Substitutions in a nanobody against Shewanella ApaG

Target, protein ApaG from Shewanella: MSFPIDSIKIKVESHFLAQQSSLLEGKYVFSYTVTIVNLSDINVTLKSRHWIITDANGAESQVKGPGVVGETPTIAPNNAYQYTSGTVFETPVGFMHGRYTMESGLGETFEASIPSFRLAMPGVMQ

Starting nanobody (VHH): QVQLVESGGGLVQPGGSLRLSCAASGSNFFLFDAGWYRQAPGEQRESVASMDFLFNTNYADSVKGRFTISRDNAKNTVALQMNSLKPEDTAVYYCHAVLNAFGQRQSYWGQGTQVTVSS

The two are predicted to dock like this:
Amino acid sequence: MSFPIDSIKIKVESHFLAQQSSLLEGKYVFSYTVTIVNLSDINVTLKSRHWIITDANGAESQVKGPGVVGETPTIAPNNAYQYTSGTVFETPVGFMHGRYTMESGLGETFEASIPSFRLAMPGVMQ
Amino acid sequence: QVQLVESGGGLVQPGGSLRLSCAASGSNFFLFDAGWYRQAPGEQRESVASMDFLFNTNYADSVKGRFTISRDNAKNTVALQMNSLKPEDTAVYYCHAVLNAFGQRQSYWGQGTQVTVSS
């Protein structure tokens, strides 16, 4: 029986950081907070992350690495893990999506998709 | 890749003031959690003041009300204003920065600057 991937719920909230941004230098800084909820009956461990990042000019970049914010958290059944990180765009609008590689308490490796979300400076119409 | 250089240390009398500065090079400083640690001879390094990239601050109880951390992203600097200095504030002060971007954390340390509070 494969792990029920739909039991892992991922939500991302982002915020424009005006004081950290420099419009003159074309640097648009955002925070994003990821919440991962484990609705299964089994522990899951976050092993690695893969971000796909697209700016308003269509330029794409990717970031891969072990864990998140220096951690490889294990999320117990009916519990959540939350973390906040930052990103910088050279356009006032951008998009992020990706996946986490996770491992169940029974040793099964799977990918949990991170839904696409928009990051935009307030007042930008796109 | 990122280098941190402290300045502003020195000798000061009790009750005096100093302003430490830390200049960063080689990366975008506005995604850094930044702070100051200190270490006296024979003691463990301890956190003094910090400011995350969201500008939330934390202070050690022993310095609250006397020390103020600030940052200037245009100059890529973080500063520690130290007022009402006491002999127990004598230590080497280290700038510490943590890049917190794209779900990665990467730590950098300065070389340290000596602060001596003595009459």

The site spans several target strands, nearby loops and a helical segment. In the starting model, CDR1 lies against target K27, V29 and G86 to V88, while CDR2 covers target L17, Q19 and Q20. The CDR3 backbone hydrogen-bonds to target Y32, R49, V69, S85 and G86.

Numbering is sequential along each chain and follows no antibody scheme. Each variant is built on the template, the best design so far. All structures and changes in binding are computed predictions, unconfirmed by measurement.

1. Here F30H with Q104Y lowers predicted binding. In the template, binder F30 rests on target K27 and V29, and binder Q104 only grazes target R49 and S85. The variant cannot be placed reliably, so its contacts are unknown and neither substitution can be singled out. The starting design remains the template.

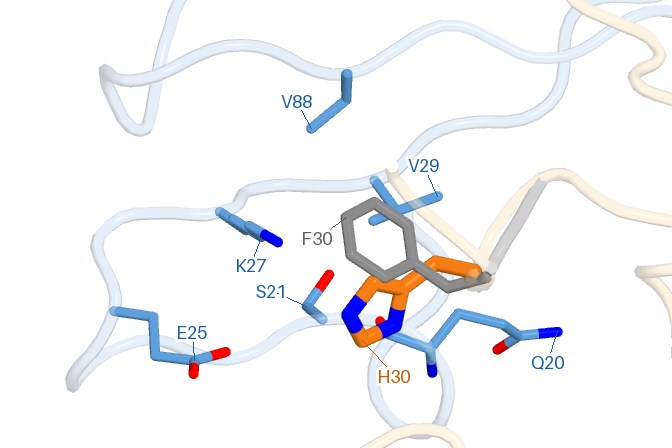
F30H near target K27, V29 and V88, with the old side chain gray, the new one orange and target residues blue. Here and below, any dashes link polar atoms that lie close in one sampled model; the text follows the consensus of the predictions, so the two can differ.

2. So, the G103Y variant versus the template: the variant is predicted to bind far more weakly. The backbone of binder G103 hydrogen-bonds to target Y32, S85 and V69; with tyrosine, no dependable binding arrangement emerges. Such a close backbone approach probably leaves little room for a ring.

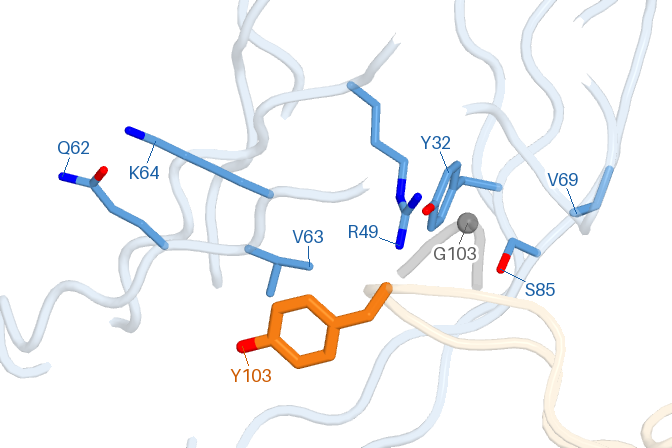
G103Y, overlaid on the template's pose, among target Y32, R49, V69 and S85.

3. F53L with R105F leaves the binder's modelled hold on the target much looser than the template's. Binder F53 lies across target L17, S31, S85 and G86, and binder R105 leans on target V69. The variant's position is uncertain, and either the lost CDR2 ring or the replaced arginine could be responsible.

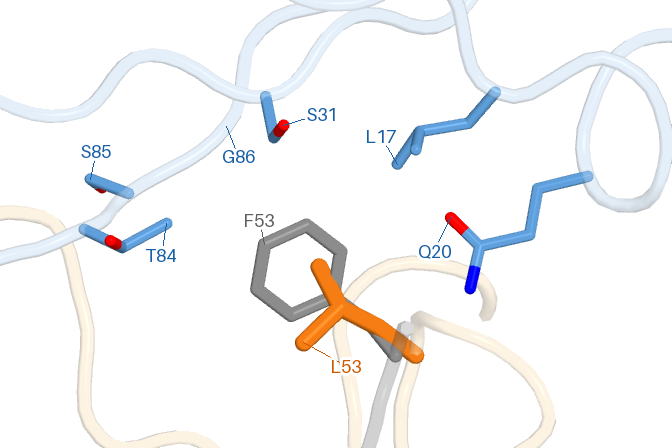
F53L beside target L17, S31, S85 and G86.

4. The complex with the N100D and F102M variant is predicted to be less tight than the template's. Binder D100 keeps the hydrogen bond to target S85 but loses the backbone pairing with target G86. Binder M102 retains the phenylalanine's contacts and also reaches target W51 and M96. The wider contact brings no net benefit, though the substitutions' effects cannot be separated.

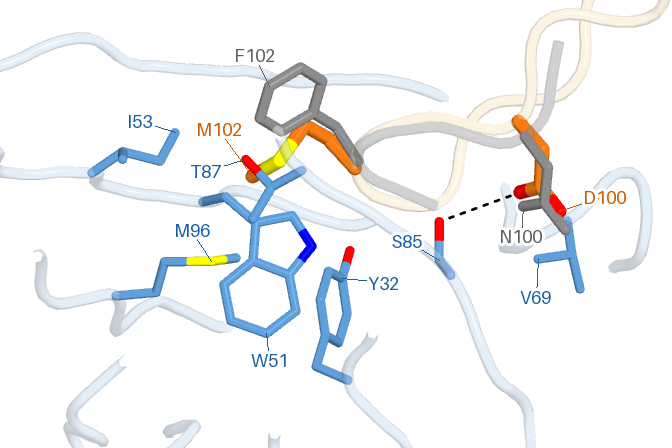
N100D and F102M with target W51, I53, S85 and M96.

5. Judged against the template, the F102A variant's predicted hold is firmer. Alanine gives up target I53 and T87 but still touches target V63 and keeps the backbone bonds to target R49, S85 and G86. Binder N100 loses its hydrogen bond to target S85. Lost contacts do not explain a gain; perhaps a small side chain lets the loop settle with less strain. This variant becomes the template.

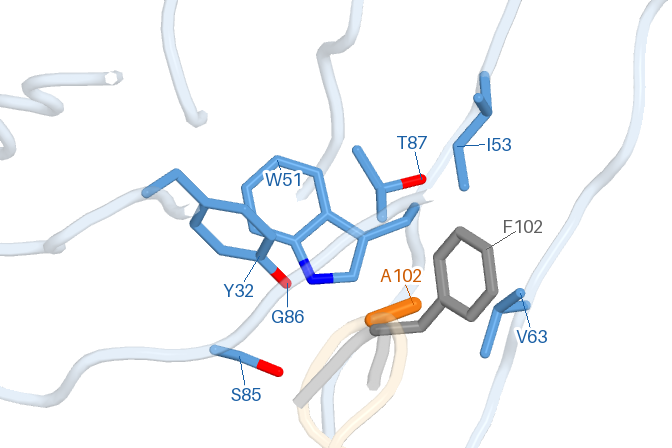
F102A facing target I53, V63, G86 and T87.

6. Here F53L, N100Q and A102T together sharply lower predicted binding. In the template, binder F53 covers target L17, S85 and G86, while binder N100 and A102 pair with the backbone of target G86. The variant has no trustworthy placement. F53L again accompanies a large loss, which is suggestive but does not isolate it.

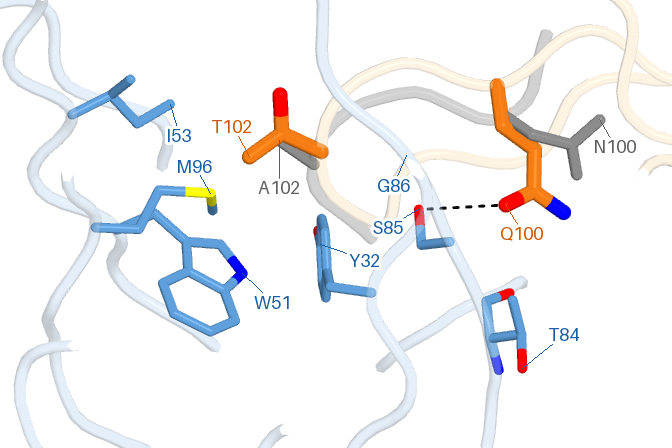
A102T and N100Q near target W51, I53, S85 and G86.

7. So, L54D versus the template: the variant is expected to bind far more weakly. Binder L54 sits against target L17, with its backbone bonded to target Q20; the aspartate variant finds no convincing fit. A carboxylate is costly to remove from water and probably makes a poor partner for the target's leucine.

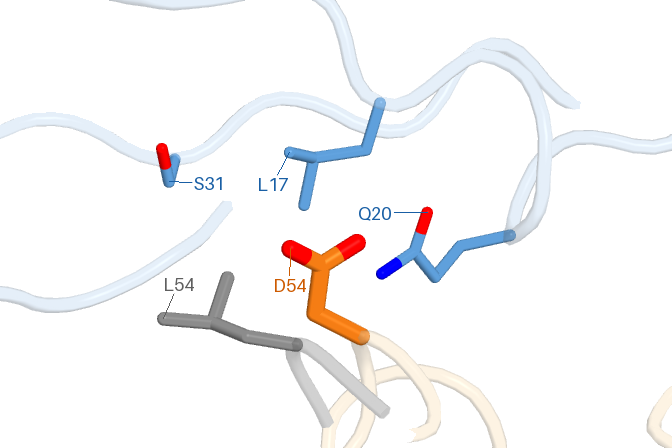
L54D, overlaid on the template's pose, beside target L17, Q20 and S31.

8. F55V with N100M leaves the computed hold looser than the template's. Binder F55 touches target Q19 and Q20, whereas the shorter valine reaches only Q20. Binder M100 trades the backbone pairing with target G86 for a backbone bond to target S85 and contact with target V69. Reduced reach at position 55 may matter, but either substitution could carry the loss.

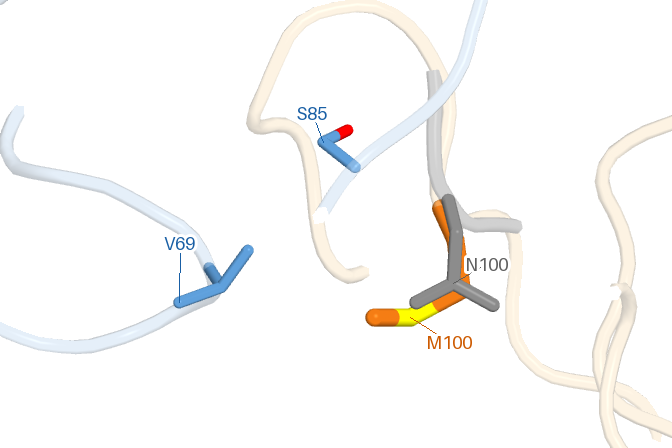
N100M next to target V69 and S85.

9. The complex with the F55L and A101Y variant is predicted to be tighter than the template's. Binder L55 preserves contact with target Q19 and Q20. Where binder A101 only brushes target S85 and G86, tyrosine lies against target V63 and T87. Binder L31 also gains target V29, while binder N100 loses its pairing with target G86. The new aromatic packing plausibly helps, though it is not tested alone. Both substitutions enter the template.

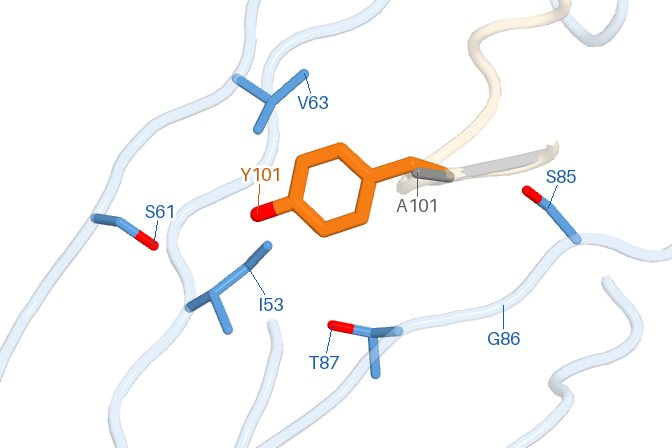
A101Y with target V63, S85, G86 and T87.

10. Judged against the template, the Q104G variant's modelled hold is neither clearly firmer nor looser. Glutamine and glycine alike make only glancing contact with target R49 and S85, so this side chain seems to contribute little. The template is unchanged.

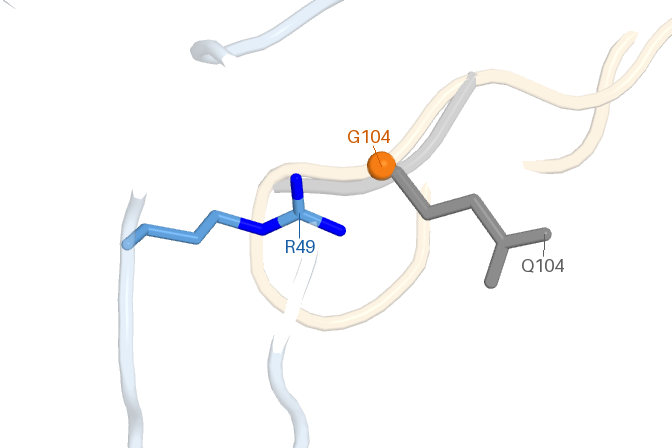
Q104G near target R49.

11. Here L54F lowers predicted binding. Phenylalanine keeps target L17 and adds target S31 and T84, but binder F53 loses target S85 and binder L31 loses target V29. The larger ring may make its own contacts at the expense of how the rest of the binder sits.

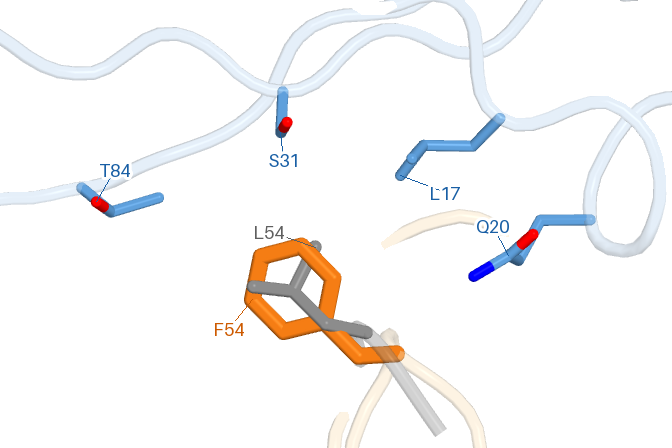
L54F among target L17, Q20, S31 and T84.

12. So, the F30A, A34M and Q104G variant versus the template: the variant is predicted to bind tighter. Binder A30 keeps target V29 and releases target K27. Binder position 34 has no stable target contact before or after, and position 104 stays marginal. Binder F53 regains target S31 and binder N100 pairs again with target G86, while binder L31 loses target V29. Since Q104G alone is about neutral, the CDR1 substitutions are the likelier source, perhaps by reseating the loops. All three enter the template.

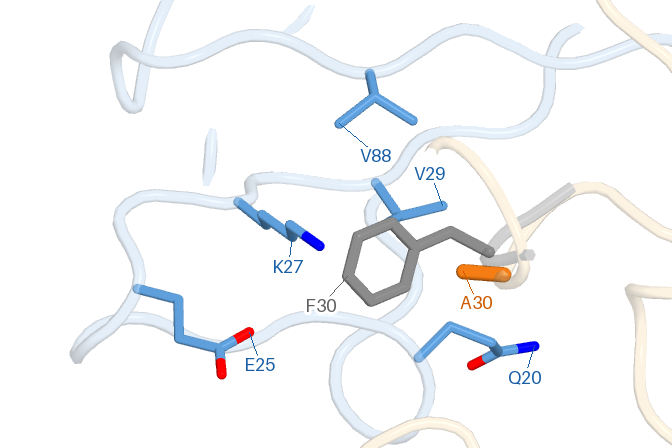
F30A beside target K27, V29 and V88.

13. L31R leaves the predicted hold far looser than the template's. Leucine lies along target G86, T87 and V88; arginine contacts only G86, hydrogen-bonding to its backbone. Binder A30, L55 and N100 also lose their respective links to target V29, Q20 and G86. A new hydrogen bond apparently cannot replace a nonpolar fit along this strand.

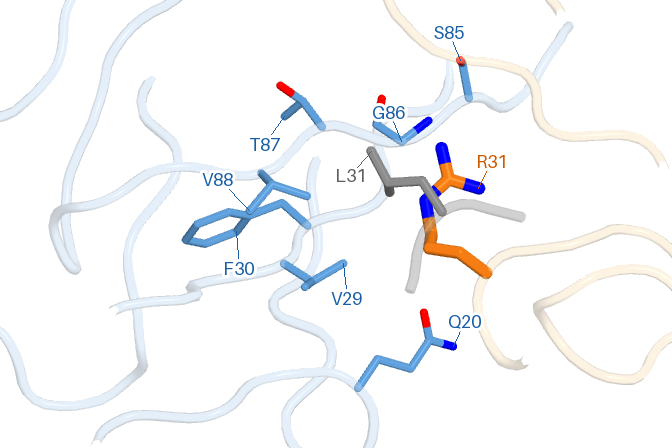
L31R with target V29, G86, T87 and V88.

14. The complex with the F53Y and L55Y variant is computed to be less tight than the template's. Binder Y53 keeps target L17 and Q20 but loses target S31, S85 and G86. Binder Y55 adds a hydrogen bond to the backbone of target Q19, and binder L31 gains target V29. The hydroxyl at position 53 may displace the ring, although the paired substitution leaves this uncertain.

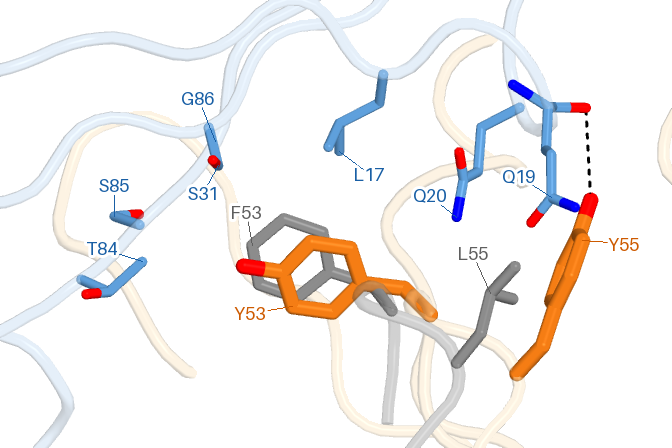
F53Y and L55Y near target L17, Q19, Q20, S31 and S85.

15. Judged against the template, the N28I variant's predicted hold is about the same. Isoleucine rests on target V88, which asparagine hardly reaches. This added nonpolar contact seems too peripheral to matter, and the substitution is not kept.

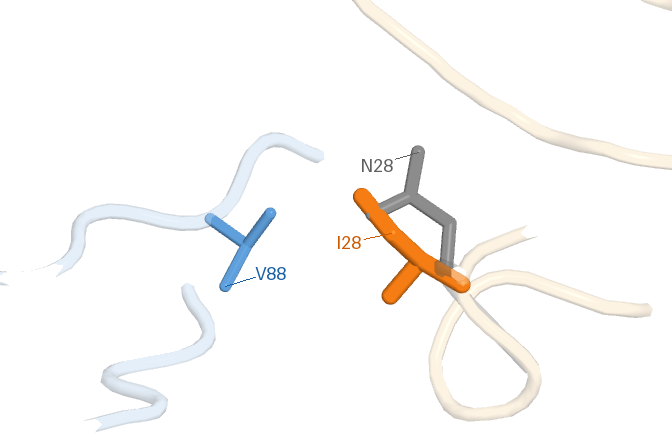
N28I next to target V88.

16. Here L54Q with G103N greatly lowers predicted binding. Binder Q54 loses target L17 and only skims target Q20, S31 and T84. Binder N103 keeps the glycine's backbone bonds, adds hydrogen bonds to target Y32, W51 and Y83, and presses against target R49, W51, V68 and Y83. Binder L31 gains target V29. Losing the leucine contact, burying a polar amide, or both may outweigh these additions.

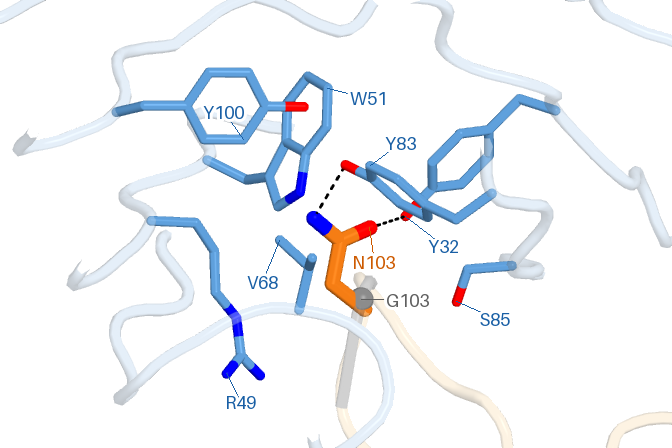
G103N among target Y32, R49, W51, V68 and Y83.

17. So, the N28Y, F53S and R105Y variant versus the template: the variant is expected to bind much more weakly. In the template, binder N28 grazes target V88, binder F53 bridges target L17, S31, S85 and G86, and binder R105 meets target V69. The variant cannot be positioned with confidence. Removing the F53 ring is a plausible cause, but is not isolated.

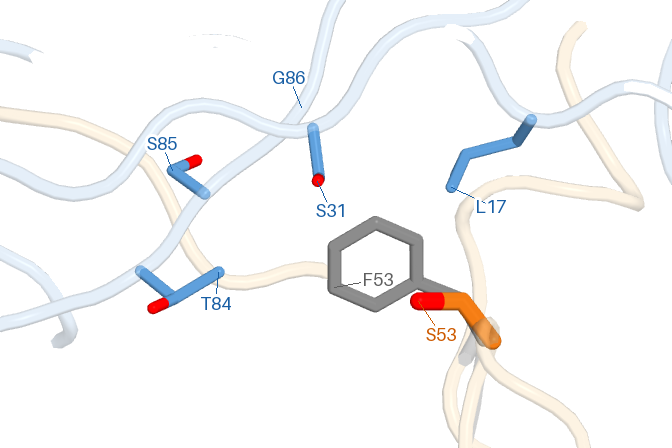
F53S, overlaid on the template's pose, with target L17, S31, S85 and G86.

18. N100V leaves the modelled hold about as it is in the template. Valine exchanges the backbone pairing with target G86 for packing against target S85, and binder R105 gains target G70. That pairing therefore appears replaceable. The template keeps N100.

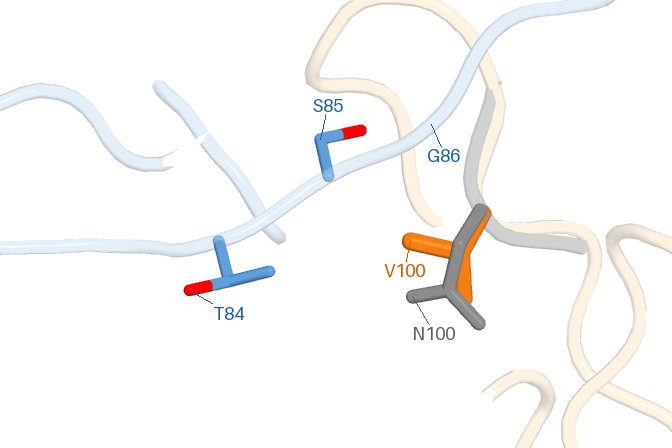
N100V beside target T84, S85 and G86.

The best design is variant 12, which carries F30A, A34M, F55L, A101Y, F102A and Q104G. It is predicted to bind far better than the starting nanobody, and its interface is modelled with confidence.

Final sequence: QVQLVESGGGLVQPGGSLRLSCAASGSNFALFDMGWYRQAPGEQRESVASMDFLLNTNYADSVKGRFTISRDNAKNTVALQMNSLKPEDTAVYYCHAVLNYAGGRQSYWGQGTQVTVSS

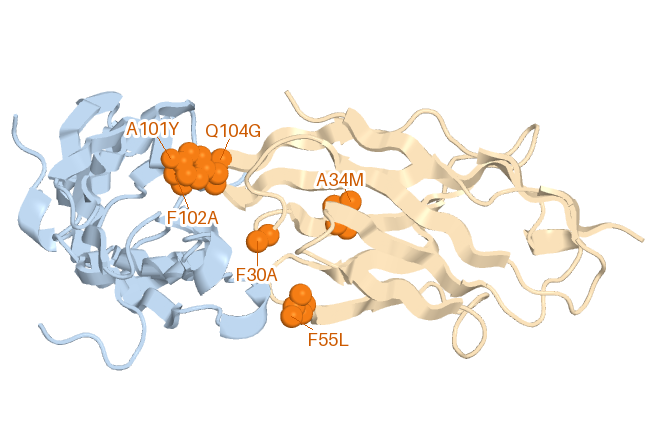
The whole final complex, with the target pale blue, the binder pale orange and side chains that differ from the start as orange spheres.

On this target, the predictions favor a CDR3 that binds largely through its backbone. Small residues suit binder positions 102 and 103, where alanine and glycine together hydrogen-bond to target Y32, R49, V69, S85 and G86. Beside them, binder Y101 covers target V63 and T87, though its benefit is seen only alongside F55L, and binder R105 rests on target V69.

Elsewhere they favor nonpolar side chains of fitting size: leucine at binder 31 along target G86 to V88, leucine at binder 54 on target L17, and enough reach at binder 55 to meet target Q19 and Q20. Phenylalanine appears preferred at binder 53, although every replacement there comes with other substitutions. Alanine suffices at binder 30 in the company of M34, and binder positions 28, 100 and 104 each tolerate the substitution tried there alone.

The predictions disfavor arginine at binder 31, aspartate or a larger ring at 54, and bulk at 102 or 103. Added contacts alone are a poor guide, since several variants gain them and still lose predicted binding.